Sixteen residues' worth of contact: a minibinder on a CBS domain-containing protein

Target, a CBS domain-containing protein from Oceanospirillales (possibly one domain of it): MIGRIRSNSMERAIQAIIQQPVVCVGADDSIESVQQTLDKNRLHCVPVLDAQGGCFGVISAQDLVHFHVLNKNAKAERAWEACSHKVIEVASGASVREVAELMMAHHIHHVLIMEAGDILGIVSSVDIIRHCFDCMNL
Starting binder, a 64-residue minibinder: SKEEIIRKVLELAKEKGFPVEIYERSDGYLIIVAYDGDNPMLAVRVNDNDVEIKPKLPELEIEQ

None of these binders has been made or tested; every structure and every effect on binding described here is a computed prediction.

The target site mixes three kinds of surface. F56, W80 and L70 offer hydrophobic area, with F56 on a strand and the other two on helices. D28, D50, E77, E81 and E89 carry negative charge, while K72 and K86 carry positive charge. Loops supply much of the rest, including G54, C55, C83 and H85.

The starting binder meets this site with its four strands and the loops beside them. On strand 1, binder Y23 rests on target H85 and K86, and binder R25 hydrogen-bonds to the target backbone at F56 and H85. On strands 3 and 4, binder R45 forms a salt bridge with target D50, and binder K54 forms one with target D28. Binder A43 and P55 lie against target W80. Each variant below changes the parent, meaning the best design so far.

1. Assessed L42R; the binder is predicted to underperform the parent. Position 42 is on strand 3, where the parent's leucine makes only glancing contact with target W80. With arginine there, the model no longer settles on a reliable placement. A likely reason is that a long, charged side chain suits this spot beside an aromatic ring less well than a compact hydrophobic one. The parent keeps L42.

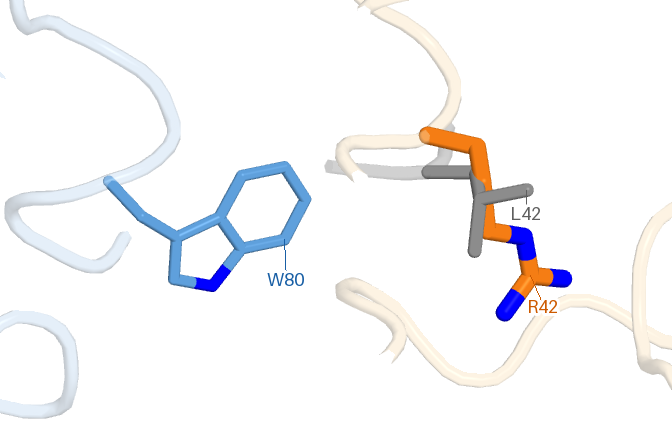
Close-up of L42R beside target W80, with the old side chain in gray, the new one in orange and the target residue in blue. Here and below, any dashes link polar atoms that lie close in one sampled model; the text follows the consensus of the predictions, so the two can differ.

2. The P40A + E52V variant should bind the target more tightly than the parent, by prediction. Position 40 is on strand 3, and alanine still rests on target E81 as proline did. Position 52 is on strand 4, and valine keeps the contacts with target D50 and F56. Elsewhere, binder D38 gains contact with target L70 and a hydrogen bond from its own backbone to K72. Removing a negative charge next to D50 may help, but the two mutations were not separated, so neither can take the credit. Both carry forward into the new parent.

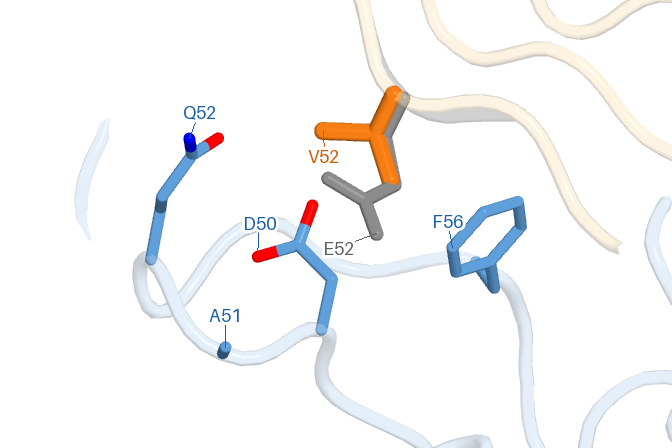
Close-up of E52V with target residues D50, A51, Q52 and F56.

3. Computed A40V vs. the parent; the predicted outcome is flat for binding. Valine on strand 3 still touches target E81 and adds contact with W80. The extra hydrophobic bulk apparently buys little here. The parent keeps A40.

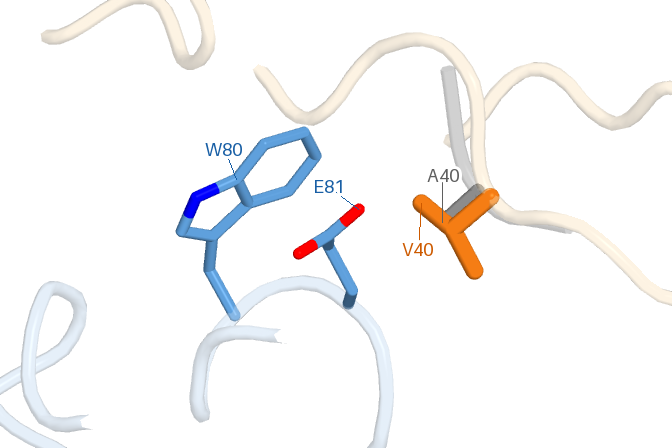
Close-up of A40V with target residues W80 and E81.

4. In comparison to the parent, the binder carrying R45Y shows a large predicted loss of affinity for the target. In the parent, R45 on strand 3 lies against target G54 and F56, and its side chain hydrogen-bonds to the backbone of C55. The tyrosine variant has no dependable predicted placement. Tyrosine is aromatic and could in principle suit F56, but it lacks arginine's positive charge, which is probably valuable near target D50. The parent keeps R45.

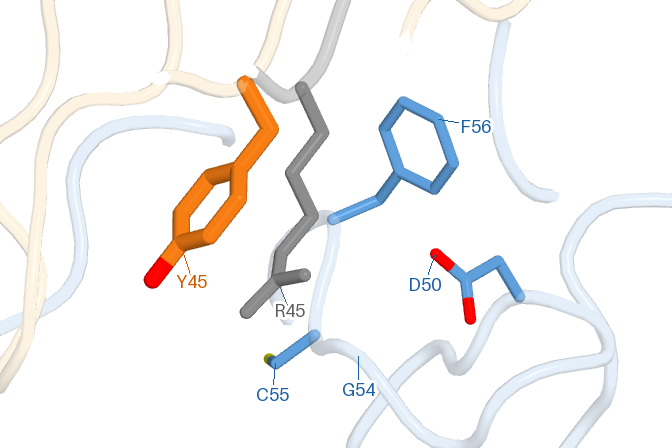
Close-up of R45Y, laid onto the parent's pose, with target residues D50, G54, C55 and F56.

5. The R45L variant is built from the same parent. Toward the target, it is predicted to be much the weaker binder. The contacts at stake are again those with G54, F56 and the C55 backbone, and again the model finds no trustworthy pose. Leucine is hydrophobic but can neither carry charge nor hydrogen-bond through its side chain, which plausibly accounts for the loss. R45 stays.

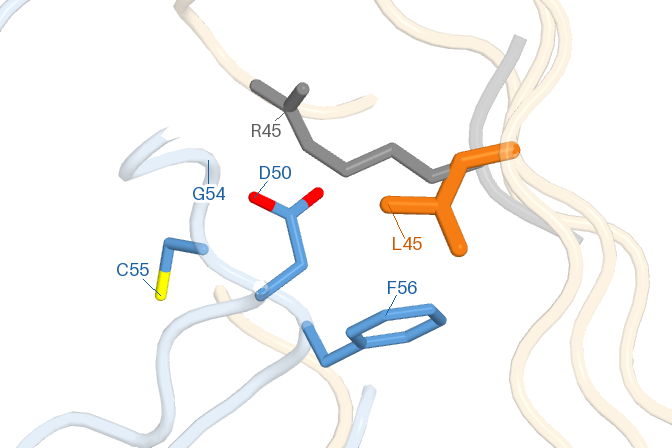
Close-up of R45L, laid onto the parent's pose, with target residues D50, G54, C55 and F56.

6. Predicted effect on affinity, R45T: strongly detrimental. Threonine can hydrogen-bond, yet the variant's placement is as uncertain as those of tyrosine and leucine. It is also much shorter than arginine and uncharged. What all three replacements lack is the positive charge, so that is the simplest inference for position 45. R45 stays.

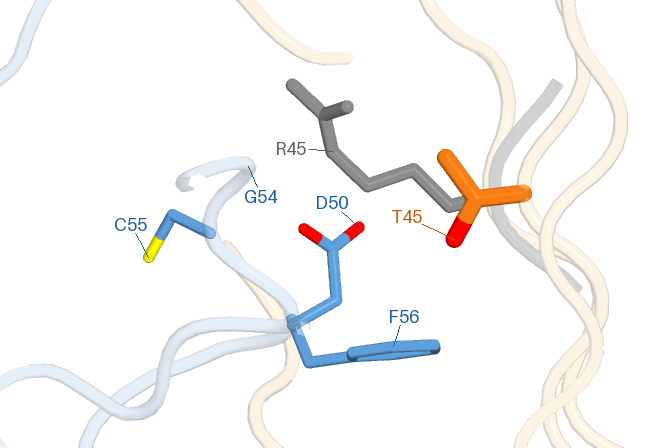
Close-up of R45T, laid onto the parent's pose, with target residues D50, G54, C55 and F56.

7. Assessed A43V; the binder is predicted to perform like the parent. Alanine 43 on strand 3 sits against target F56 and W80, and valine keeps both while reaching H85. At the same time, binder D38 loses its contact with L70 and its backbone hydrogen bond to K72. The gain and the losses may roughly cancel. The parent keeps A43.

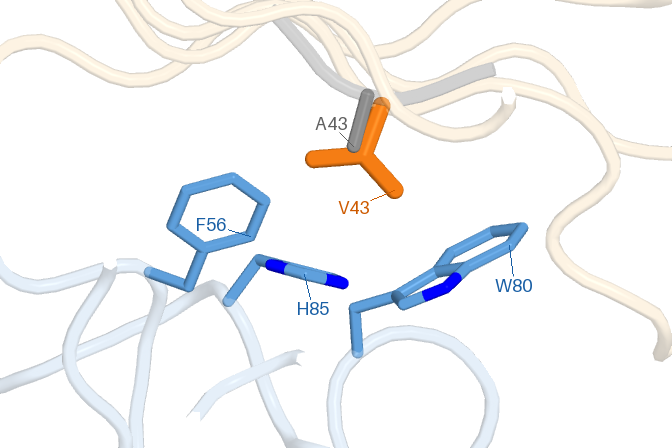
Close-up of A43V with target residues F56, W80 and H85.

8. The D38F variant should bind the target about as well as the parent, by prediction. Position 38 is in a loop. Phenylalanine stays on target L70 and adds H66, but the backbone hydrogen bond to K72 goes. Binder L30 and I32 pick up contacts with target F56 or H85, while V33 and A40 lose theirs. More hydrophobic contact seems to be offset by what is given up. The parent keeps D38.

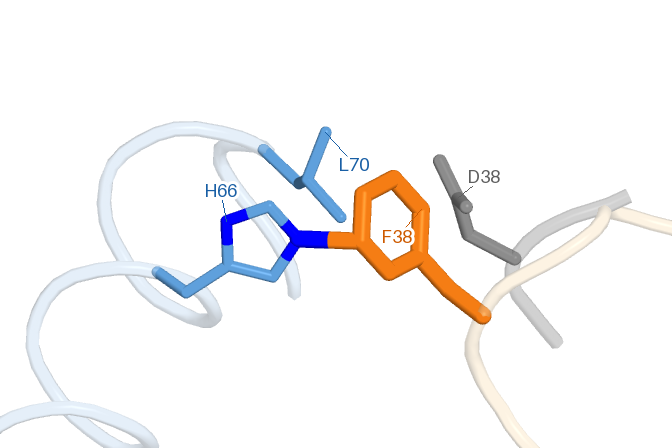
Close-up of D38F with target residues H66 and L70.

9. Computed R25F vs. the parent; the predicted outcome is strongly negative for binding. R25 on strand 1 forms a salt bridge with target E89 in the parent, and its side chain hydrogen-bonds to the backbone of C55. With phenylalanine, no pose can be relied on. An uncharged side chain cannot pair with E89, which likely explains much of the loss. The parent keeps R25.

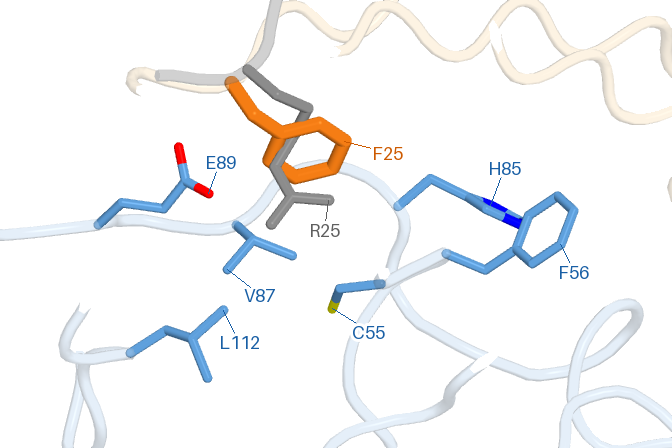
Close-up of R25F, laid onto the parent's pose, with target residues C55, F56, H85, V87, E89 and L112.

10. In comparison to the parent, the binder carrying A40K shows a predicted gain in affinity for the target. Alanine only rested on target E81. Lysine's side chain hydrogen-bonds to the backbone of W80, E81 and C83 and to H85, while also lying against W80 and E81. Valine at this position added bulk without predicted benefit, so lysine's polar, charged end is the likelier source of the gain. A40K joins the parent.

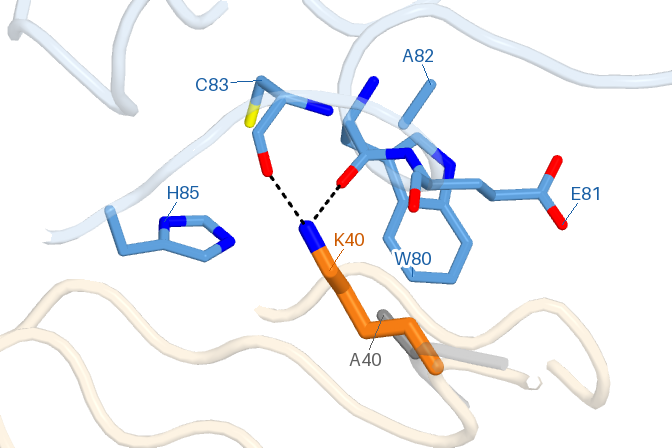
Close-up of A40K with target residues W80, E81, A82, C83 and H85.

11. The L60F variant is built from the new parent. Toward the target, it is predicted to be much the stronger binder. Yet position 60, in a loop, has no steady target contact with either side chain. Elsewhere, the side chain of binder R25 trades its hydrogen bond to the H85 backbone for one to C55, K40 loses its bond to the E81 backbone, and binder D27 ends up near the like-charged E89. These contacts do not explain so large a gain. L60F joins the parent.

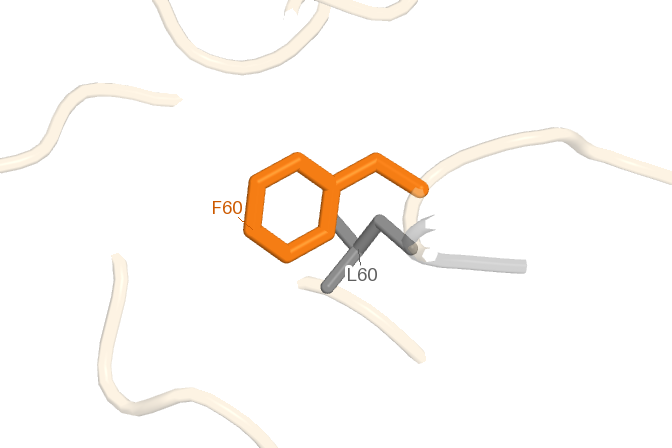
Close-up of L60F, with no target residue close enough to be drawn.

12. Predicted effect on affinity, R45Y in the updated parent: strongly detrimental. Here R45 forms a salt bridge with target D50 and lies against G54 and F56. Tyrosine again leaves the model without a convincing pose. It cannot replace the salt bridge, so the earlier inference about charge still holds in this changed background. R45 stays.

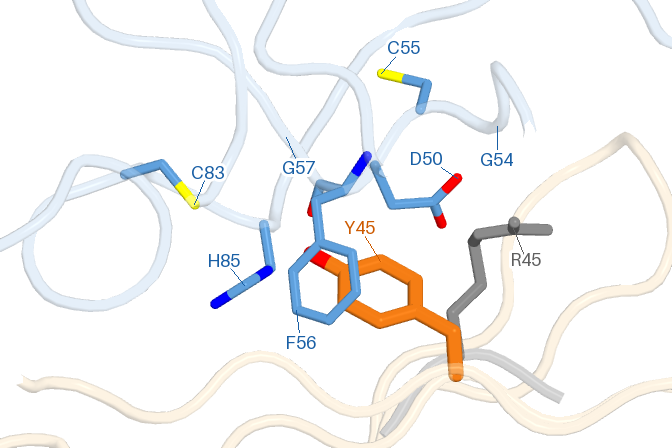
Close-up of R45Y, laid onto the parent's pose, with target residues D50, G54, C55, F56, G57, C83 and H85.

13. Assessed M41Q + R45Y; the binder is predicted to underperform the parent by a wide margin. M41, on strand 3, only grazes target W80, whereas R45 holds the D50 salt bridge. No firm placement emerges for the double variant. R45Y alone is already predicted to be this harmful, so M41Q does not rescue it, and its own effect remains unknown. Neither mutation is kept.

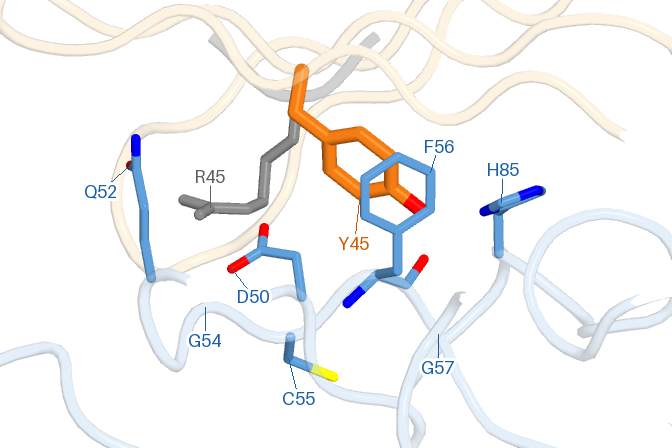
Close-up of R45Y from the double variant, laid onto the parent's pose, with target residues D50, Q52, G54, C55, F56, G57 and H85.

14. The D27N variant should bind the target less tightly than the parent, by prediction. Loop residue D27 sits near target E89, and both are negative, so neutral asparagine might look like an easy repair. Asparagine instead lies against target G117. R25 and K40 regain hydrogen bonds to the backbone of H85 and E81, but binder K56 loses its contact with W80. That lost contact may contribute, though the contacts as a whole do not settle the matter. The parent keeps D27.

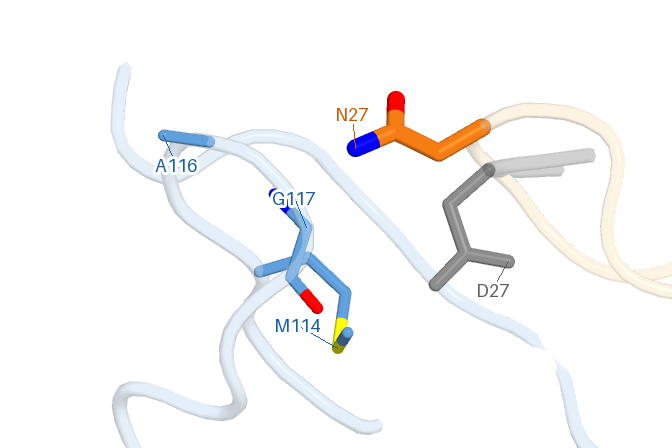
Close-up of D27N with target residues M114, A116 and G117.

15. Computed D27N + K54L vs. the parent; the predicted outcome is strongly negative for binding. K54 on strand 4 forms a salt bridge with target D28 and lies against F56 and W80. The double variant has no pose worth trusting. D27N alone costs less, so K54L probably adds to the damage, plausibly because leucine cannot pair with D28. Neither mutation is kept.

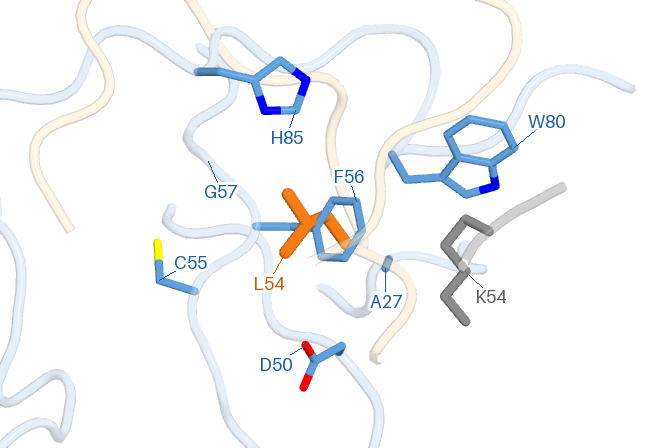
Close-up of K54L, laid onto the parent's pose, with target residues A27, D50, C55, F56, G57, W80 and H85.

16. In comparison to the parent, the binder carrying Y23F + D27N shows a large predicted loss of affinity for the target. Phenylalanine 23 on strand 1 still rests on H85 and K86, having lost only tyrosine's hydroxyl. Elsewhere, the salt bridges from R25 to E89 and from K56 to E77 disappear, as does K56's contact with W80. Losing those charge pairs may explain the drop, which is larger than for D27N alone. How much Y23F contributes is not isolated. Neither mutation is kept.

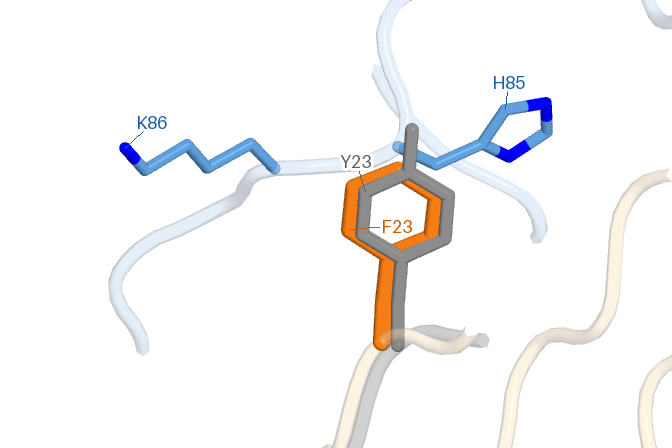
Close-up of Y23F with target residues H85 and K86.

The best design overall is the parent left standing, which differs from the start by P40K, E52V and L60F. It is predicted to bind far more strongly than the starting binder.

Final binder: SKEEIIRKVLELAKEKGFPVEIYERSDGYLIIVAYDGDNKMLAVRVNDNDVVIKPKLPEFEIEQ

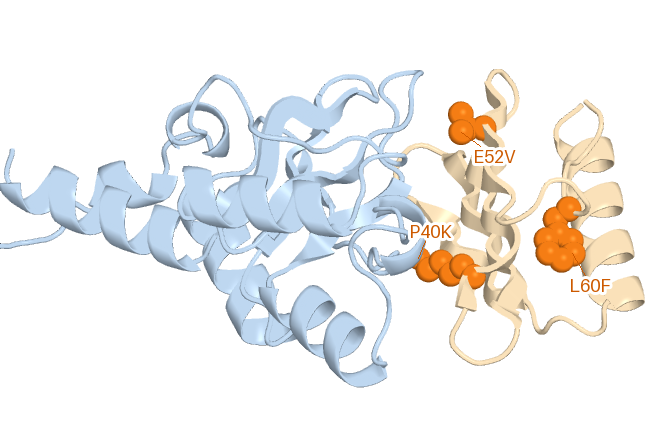
The whole final complex, with the target in pale blue, the binder in pale orange and the side chains that differ from the start as orange spheres.

What this target wants from a binder, as far as the predictions go, is positive charge placed against its acidic patches. Position 45 is the clearest case: they favor arginine facing D50, and tyrosine, leucine and threonine all fare far worse. Arginine is likewise favored at 25, near E89, though only phenylalanine was tried alone. Lysine at 54, facing D28, looks worth keeping, but its replacement was tested only alongside D27N.

At position 40, the predictions favor lysine, which can hydrogen-bond around W80, C83 and H85; valine's added bulk brings no benefit over alanine. Valine at 52 suits the surface by D50 and F56, though its share of the gain is tangled with P40A. Positions 38 and 43 tolerate a larger hydrophobic side chain without predicted gain.

The predictions advise against arginine at 42 and against neutralizing D27, even though D27 sits near a like charge. Tyrosine at 23 is the safer choice, with the doubt that its swap was never tested alone. Finally, phenylalanine at 60 is strongly favored without touching the target, a reminder that contacts alone do not account for every predicted effect.